Scientist: The target is a limonene-1,2-epoxide hydrolase family protein from Novosphingobium, with this sequence: MSWDVSPGKHFTDEVKIRIMQDPIEVVTAFLATWDSPEGWERGVTTFFADDAVYENIGMSKSVGLEAILDFVRHYSTMTGGGWIVVRTHAIASFGNTVLTERVDDMVDGRGDVLITTPVMGAFDLRDGKIIAWRDYFDTSAINPPYDGPGALIRLPS

The starting minibinder is: SDAEHDTKLGYYRVIAFILLAFLMAKASPGEKEKVRKLRRDVQKALRDAKKNRKLDGLEKELDKLVKEVEAA

Predicted structure:
Amino acid sequence: MSWDVSPGKHFTDEVKIRIMQDPIEVVTAFLATWDSPEGWERGVTTFFADDAVYENIGMSKSVGLEAILDFVRHYSTMTGGGWIVVRTHAIASFGNTVLTERVDDMVDGRGDVLITTPVMGAFDLRDGKIIAWRDYFDTSAINPPYDGPGALIRLPS
Amino acid sequence: SDAEHDTKLGYYRVIAFILLAFLMAKASPGEKEKVRKLRRDVQKALRDAKKNRKLDGLEKELDKLVKEVEAA
């Protein structure tokens, strides 16, 4: 059957749900809120589920909406009012997972760039809300594979 | 709580990453060893905070990083 004709469902409601819950549109709308610290915080409160998990892989894990907001607020405080300016180069989805290739500028409250970081991000969605957000990027500034004379060689196990 | 401690430790680590990456990128060749020492001090503070469940030492090291970034 090409149409969803389940008894008890209203056609308008079902069409709205499918159109408004496109995973790529949700993630695109979330990233578009990153125009200030307040915009980033508003994006989190608007698009994240109460039980969502945000990870910077290898560095942080914020469990639940309140912890994610705490992350955003502390980042802003410690960078003098900073936020993140996102440039998305590619976005694709598979099922309820959205993958983004981005370049993120981490800025201070004046809007001056502290660092620029290429990021691969993954978002899992449920019912039009983000339930998981994982960012993968080079963490060597705090977790270097090498920091001194000589080479640290990692052998295959 | 343990969950609140782990959450703060996590975002302090992310903030340290950002500030150290900035300082390393800005450092002249003669300044790079100073930044490496700041990184080692922060890395030790991160390990100590995880082991001891106390954030005050890490917060002091982060304050030093913020001041170095402001001066750069």
């Amino acid at each position: 059957m090409s149409w969803d004709v389940s008894p008890g469902k209203h056609f308008t409601d079902e069409v709205k749900i499918r159109i408004m819950q496109d995973p790529i549109e949700v993630v695109t709308a979330f990233l578009a809120t990153w125009d200030s610290p307040e915009g980033w915080e508003r994006g989190v409160t608007t698009f994240f589920a109460d039980d969502a998990v945000y990870e910077n892989i290898g560095m942080s894990k914020s469990v639940g909406l309140e912890a994610i907001l705490d992350f955003v607020r502390h980042y802003s405080t410690m960078t003098g009012g900073g936020w993140i300016v996102v440039r998305t180069h590619a976005i694709a989805s598979f099922g309820n997972t959205v993958l983004t290739e981005r370049v993120d500028d981490m800025v201070d409250g004046r809007g001056d760039v502290l660092i620029t970081t290429p990021v691969m991000g993954a978002f899992d969605l449920r019912d039009g809300k983000i339930i998981a957000w994982r960012d993968y990027f080079d963490t060597s500034a705090i977790n270097p594979p090498y920091d001194g004379p000589g080479a640290l060689i990692r052998l295959p196990s | 709580s343990d969950a609140e401690h782990d959450t703060k430790l996590g975002y302090y680590r992310v903030i340290a990453f950002i500030l150290l990456a900035f300082l390393m990128a800005k450092a002249s060749p003669g300044e790079k060893e100073k930044v490496r020492k700041l990184r080692r001090d922060v890395q030790k503070a991160l390990r100590d905070a995880k082991k001891n469940r106390k954030l005050d030492g890490l917060e002091k090291e982060l304050d030093k990083l913020v001041k170095e970034v402001e001066a750069a």

Colleague: All structures here are models, so every effect on binding is a prediction rather than a measurement.

Scientist: The binder's Val42, in helix 2, only grazes the target's Ile142. What does V42L do?

Colleague: Predicted binding is unchanged. Leucine also just brushes Ile142, so the extra carbon seems to add little. Elsewhere, the binder's Tyr11 loses a hydrogen bond to the target's Asp70. The starting design remains the incumbent, the best so far.

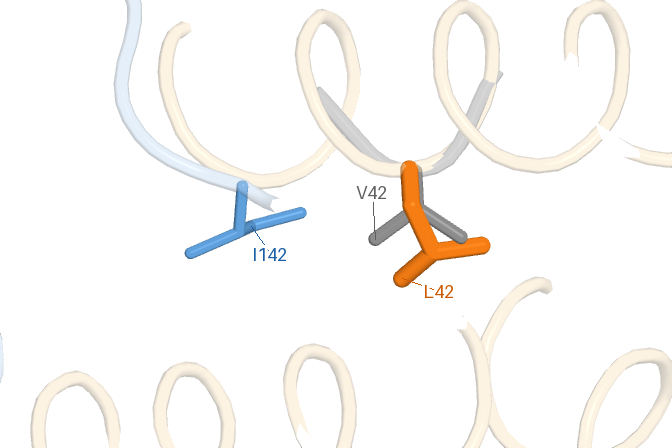
V42L beside the target's Ile142, with the old side chain gray, the new one orange and target residues blue. These views use one predicted model apiece and draw its polar contacts as dashes; some don't hold up in repeat predictions, and the text doesn't count them.

Scientist: In binder helix 1, Tyr12 rests against the target's Met78. What about Y12R?

Colleague: That is a large predicted loss, and the variant has no reliable placement on the target. With no contacts to read, I can only infer that a charged side chain replaces the ring poorly beside a nonpolar methionine. Tyrosine stays.

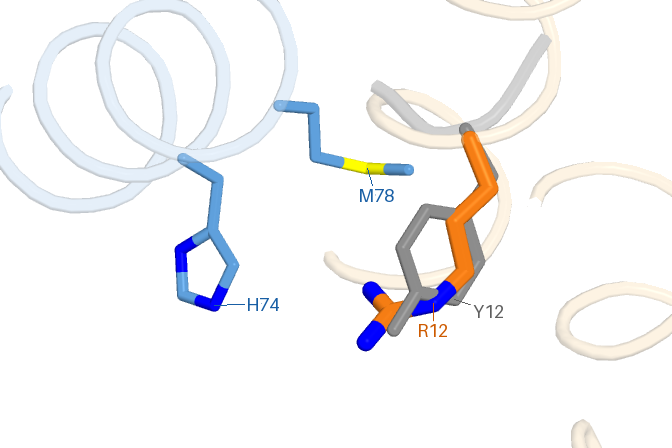
Y12R laid onto the earlier design's pose, with the target's His74 and Met78.

Scientist: The binder's Arg13, also in helix 1, lies against the target's Met59 and hydrogen-bonds to its backbone. How does R13K fare?

Colleague: It is predicted to be neutral. Lysine keeps the Met59 packing and gives up the backbone bond, but touches the target's Ile142 and hydrogen-bonds to its Asn143. The exchange looks roughly even, and the incumbent stands.

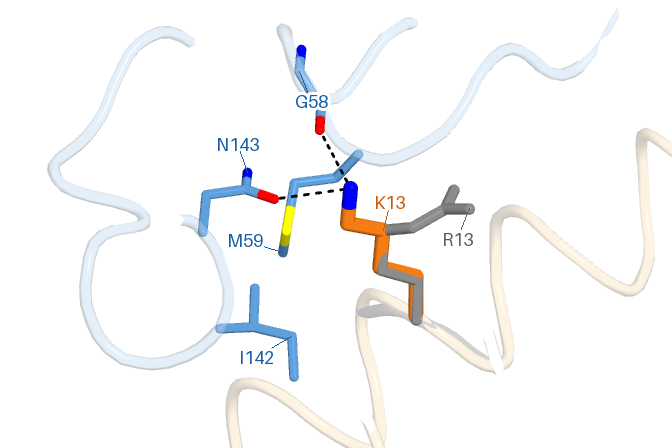
R13K with the target's Gly58, Met59, Ile142 and Asn143.

Scientist: And R13N, at that same contact with Met59?

Colleague: The prediction shows no real difference, so arginine is retained. Asparagine preserves both the packing and the backbone bond, which suggests that this position needs neither a long side chain nor a positive charge.

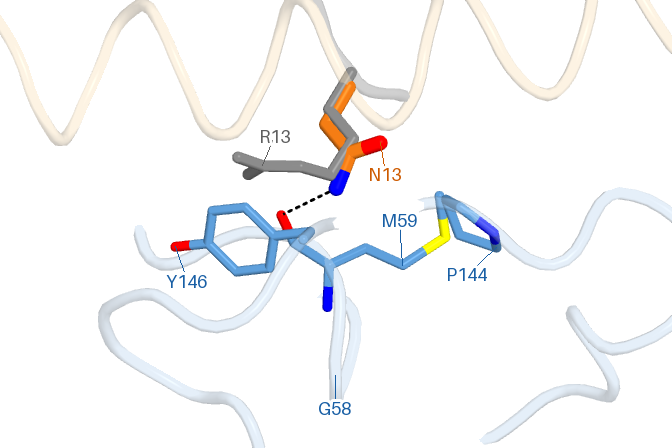
R13N with the target's Gly58, Met59, Pro144 and Tyr146.

Scientist: Arg39, in binder helix 2, has only a glancing contact with the target's Ala141. What happens with R39P?

Colleague: It is predicted to impair binding and is dropped. Proline is just as marginal against Ala141, and the binder's Met24 gains packing there, so lost contacts aren't the explanation. Proline lacks a backbone NH and probably disturbs the helix.

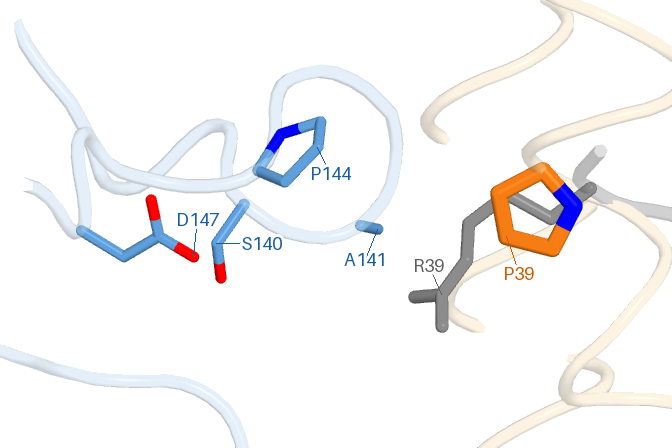
R39P with the target's Ser140, Ala141, Pro144 and Asp147.

Scientist: Gly10, in binder helix 1, skims the target's Met59 and Ser60. What does G10Y give?

Colleague: The variant comes out behind in the prediction. Tyrosine reaches the target's Ser60 and Lys61, but the binder's Tyr11 loses its bond to Asp70, and its Val14 leaves the target's Asn56. A side chain here may nudge the helix out of place, so glycine stays.

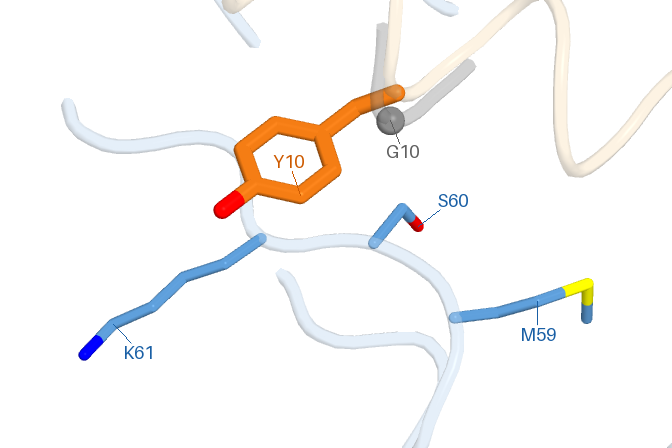
G10Y with the target's Met59, Ser60 and Lys61.

Scientist: Next door, the binder's Tyr11 packs against the target's Asp70, Phe71 and His74, hydrogen-bonding to Asp70 and His74. What about Y11F?

Colleague: Predicted binding is improved, and this becomes the incumbent. Phenylalanine forgoes the hydrogen bonds and the Asp70 contact, keeps Phe71 and His74, and adds the target's Tyr75 and Met78, while the binder's Leu62 loses touch with Met78. Without its hydroxyl, the ring apparently settles better into this largely nonpolar face of a target helix.

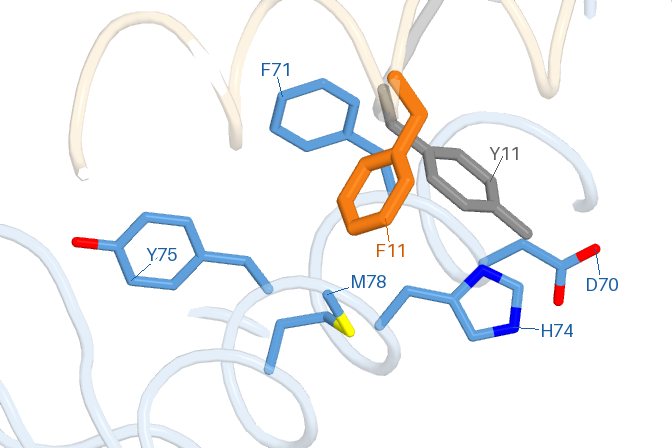
Y11F with the target's Asp70, Phe71, His74, Tyr75 and Met78.

Scientist: One helical turn along, the binder's Ile15 sits against the target's Tyr75 and Met78. How does I15M compare?

Colleague: It brings a predicted gain and joins Y11F in the incumbent. Methionine has the same partners, so the contacts alone don't show why. Its flexible, unbranched chain may fit between them more closely than isoleucine does.

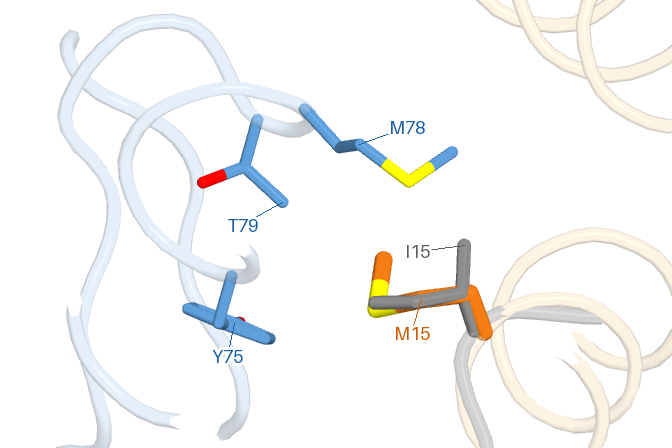
I15M with the target's Tyr75, Met78 and Thr79.

Scientist: Back at the binder's Gly10, with its faint contacts to Met59 and Ser60, what does G10P do?

Colleague: It is predicted to be deleterious and isn't kept. Proline presses on the target's Ser60. Like tyrosine, it may take up room that isn't available, and it could also strain the helix.

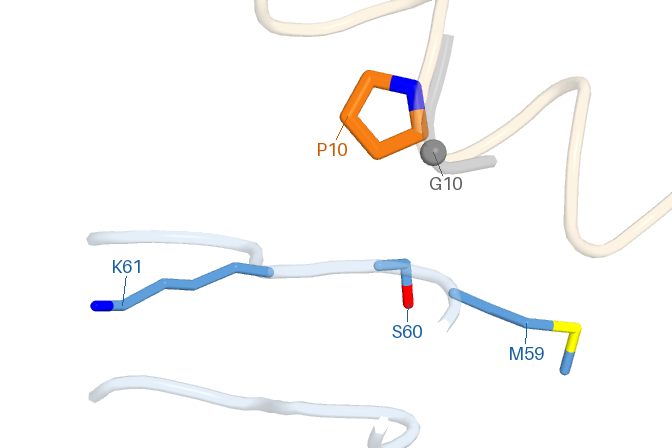
G10P with the target's Met59, Ser60 and Lys61.

Scientist: And V42A, where the binder's valine just reaches the target's Ile142?

Colleague: Predicted binding is sharply reduced, and no dependable bound arrangement emerges. So faint a contact hardly explains that. Since leucine is tolerated, nonpolar bulk here may support the binder's own fold. Valine remains.

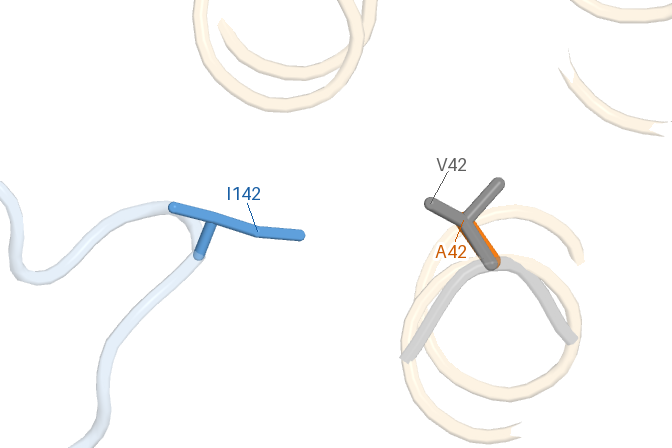
V42A laid onto the earlier design's pose, with the target's Ile142.

Scientist: Phe17, in binder helix 1, nestles among the target's Met59, Ile115, Phe137, Thr139, Ala141 and Ile142. What comes of F17Y?

Colleague: It finishes level with the incumbent in the prediction and isn't adopted. Tyrosine keeps that packing and adds hydrogen bonds to the target's Thr117 and the backbone of its Asp138. Those bonds may only repay the cost of taking the hydroxyl out of water.

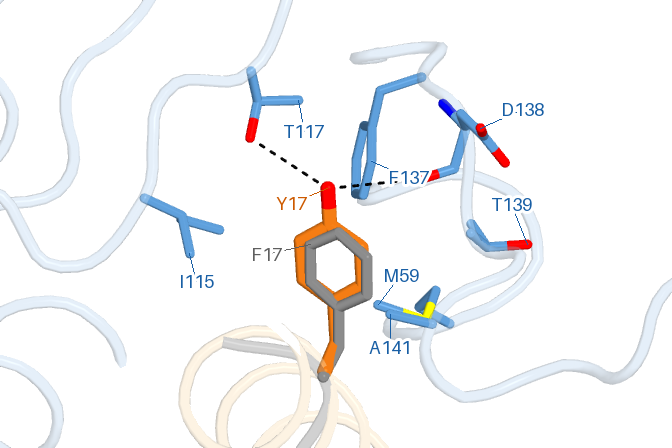
F17Y with the target's Met59, Ile115, Thr117, Phe137, Asp138, Thr139 and Ala141.

Scientist: What about G10S, where the binder's glycine passes lightly over Met59 and Ser60?

Colleague: It is predicted to impair binding severely, so glycine is kept. Serine contacts the target's Ser60, as tyrosine and proline do. All of them lose, suggesting that the helix needs to approach closely here, though the contacts don't explain why the smallest replacement costs most.

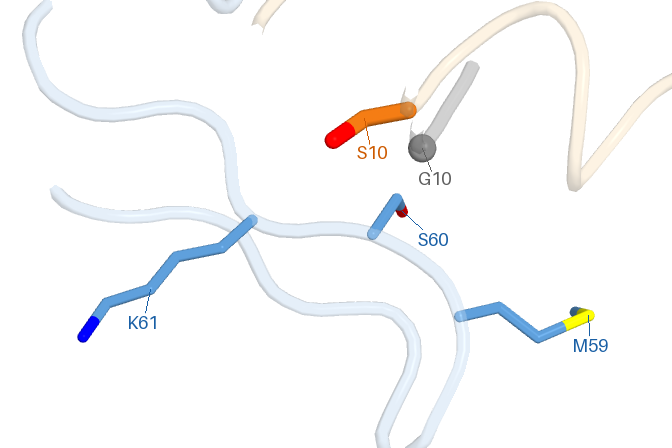
G10S with the target's Met59, Ser60 and Lys61.

Scientist: Glu70, in binder helix 3, has no lasting contact with the target. What does E70K do?

Colleague: Predicted binding is essentially unchanged, and so is the incumbent. Lysine finds no steady partner either, so the reversed charge is probably too remote to matter.

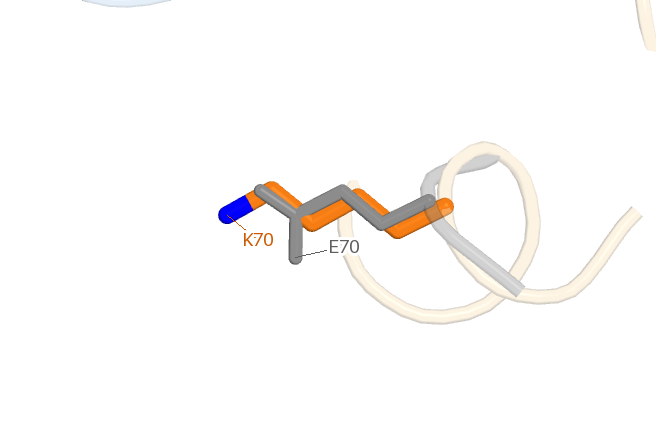
E70K, with no target residue close enough to be drawn.

Scientist: Leu20, in binder helix 1, makes slight contact with the target's Ile142. How does L20F fare?

Colleague: It is a predicted loss, and leucine stays. Phenylalanine packs against Ile142, and the binder's Ala16 and Gln43 gain packing there too. The added contacts don't account for the result, though the ring might crowd this target loop.

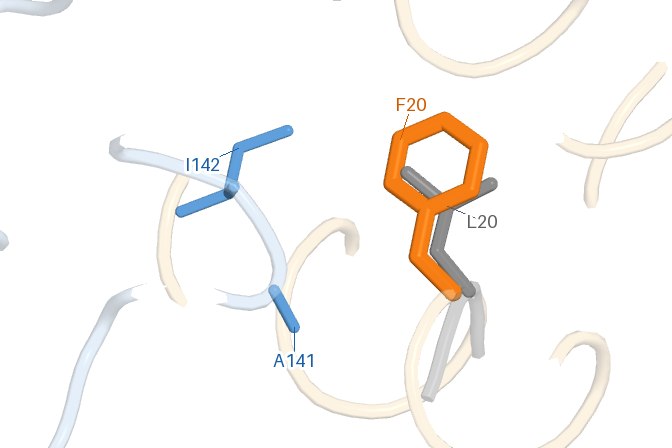
L20F with the target's Ala141 and Ile142.

Scientist: What about R39Y, where the binder's arginine brushes the target's Ala141?

Colleague: That is predicted to be neutral and isn't carried forward. Tyrosine hardly reaches Ala141 either. This supports the idea that proline's trouble lies in the backbone rather than in losing arginine.

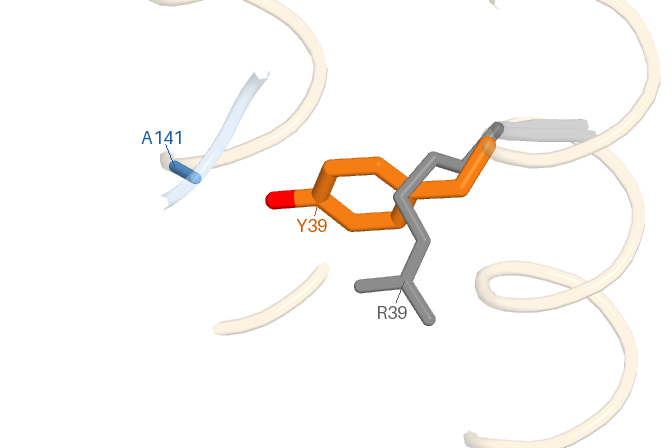
R39Y with the target's Ala141.

Scientist: The binder's Phe17 still sits among the target's Met59, Ile115, Phe137, Thr139, Ala141 and Ile142. What does F17M do?

Colleague: It comes out ahead in the prediction and becomes the incumbent. Methionine keeps Met59, Phe137, Thr139 and Ile142 but lets go of Ile115 and Ala141. Elsewhere, the binder's Tyr12 and Val66 pick up packing on the target's Met78, while its Ile18 leaves the target's Tyr75. A pliable chain may let the binder seat itself better than either aromatic ring does.

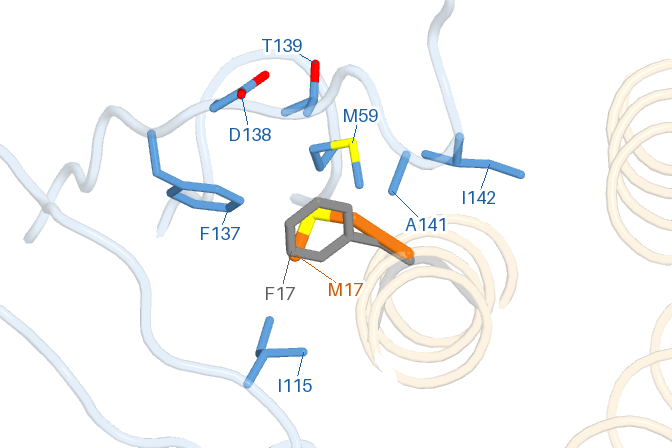
F17M with the target's Met59, Ile115, Phe137, Asp138, Thr139, Ala141 and Ile142.

Scientist: Which design is best overall?

Colleague: The one combining Y11F, I15M and F17M. Its predicted binding is far better than the starting design's, and its interface is modeled with confidence. Its sequence is: SDAEHDTKLGFYRVMAMILLAFLMAKASPGEKEKVRKLRRDVQKALRDAKKNRKLDGLEKELDKLVKEVEAA

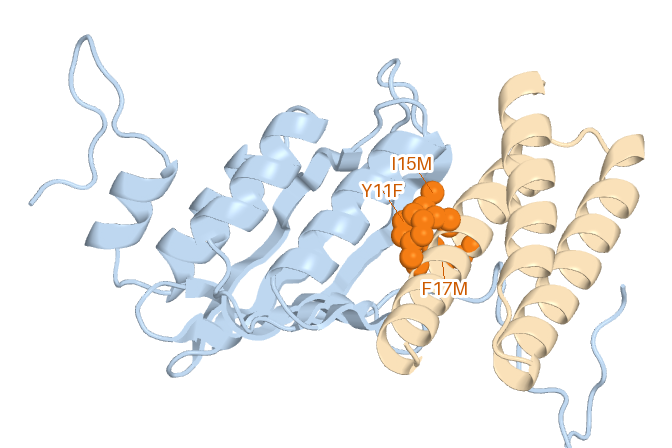
The final complex, with the target pale blue, the binder pale orange and side chains that differ from the start as orange spheres.

Scientist: So what does this target want from a binder?

Colleague: The predictions favor a mostly nonpolar face on helix 1. The binder's Phe11, Tyr12 and Met15 cover the target helix bearing Phe71, His74, Tyr75 and Met78, while its Met17 lies against the target's Met59, Phe137, Thr139 and Ile142. Position 11 prefers a ring without a hydroxyl, and 15 and 17 prefer flexible methionine. Position 13 accepts arginine, lysine or asparagine beside Met59.

Other modeled contacts come from residues never varied here. The binder's Val14 meets the target's Asn56, Met59 and Phe71, and its Ile18 and Phe22 share the target's Leu114. Its Ala16, Gln43 and Leu46 surround Ile142, and its Val66 reaches Met78.

The predictions also favor keeping glycine at 10 and valine or leucine at 42, and avoiding arginine at 12, phenylalanine at 20 and proline at 39. Extra contacts or hydrogen bonds alone bring no assured gain, and what seems to count here is how well the nonpolar side chains fit.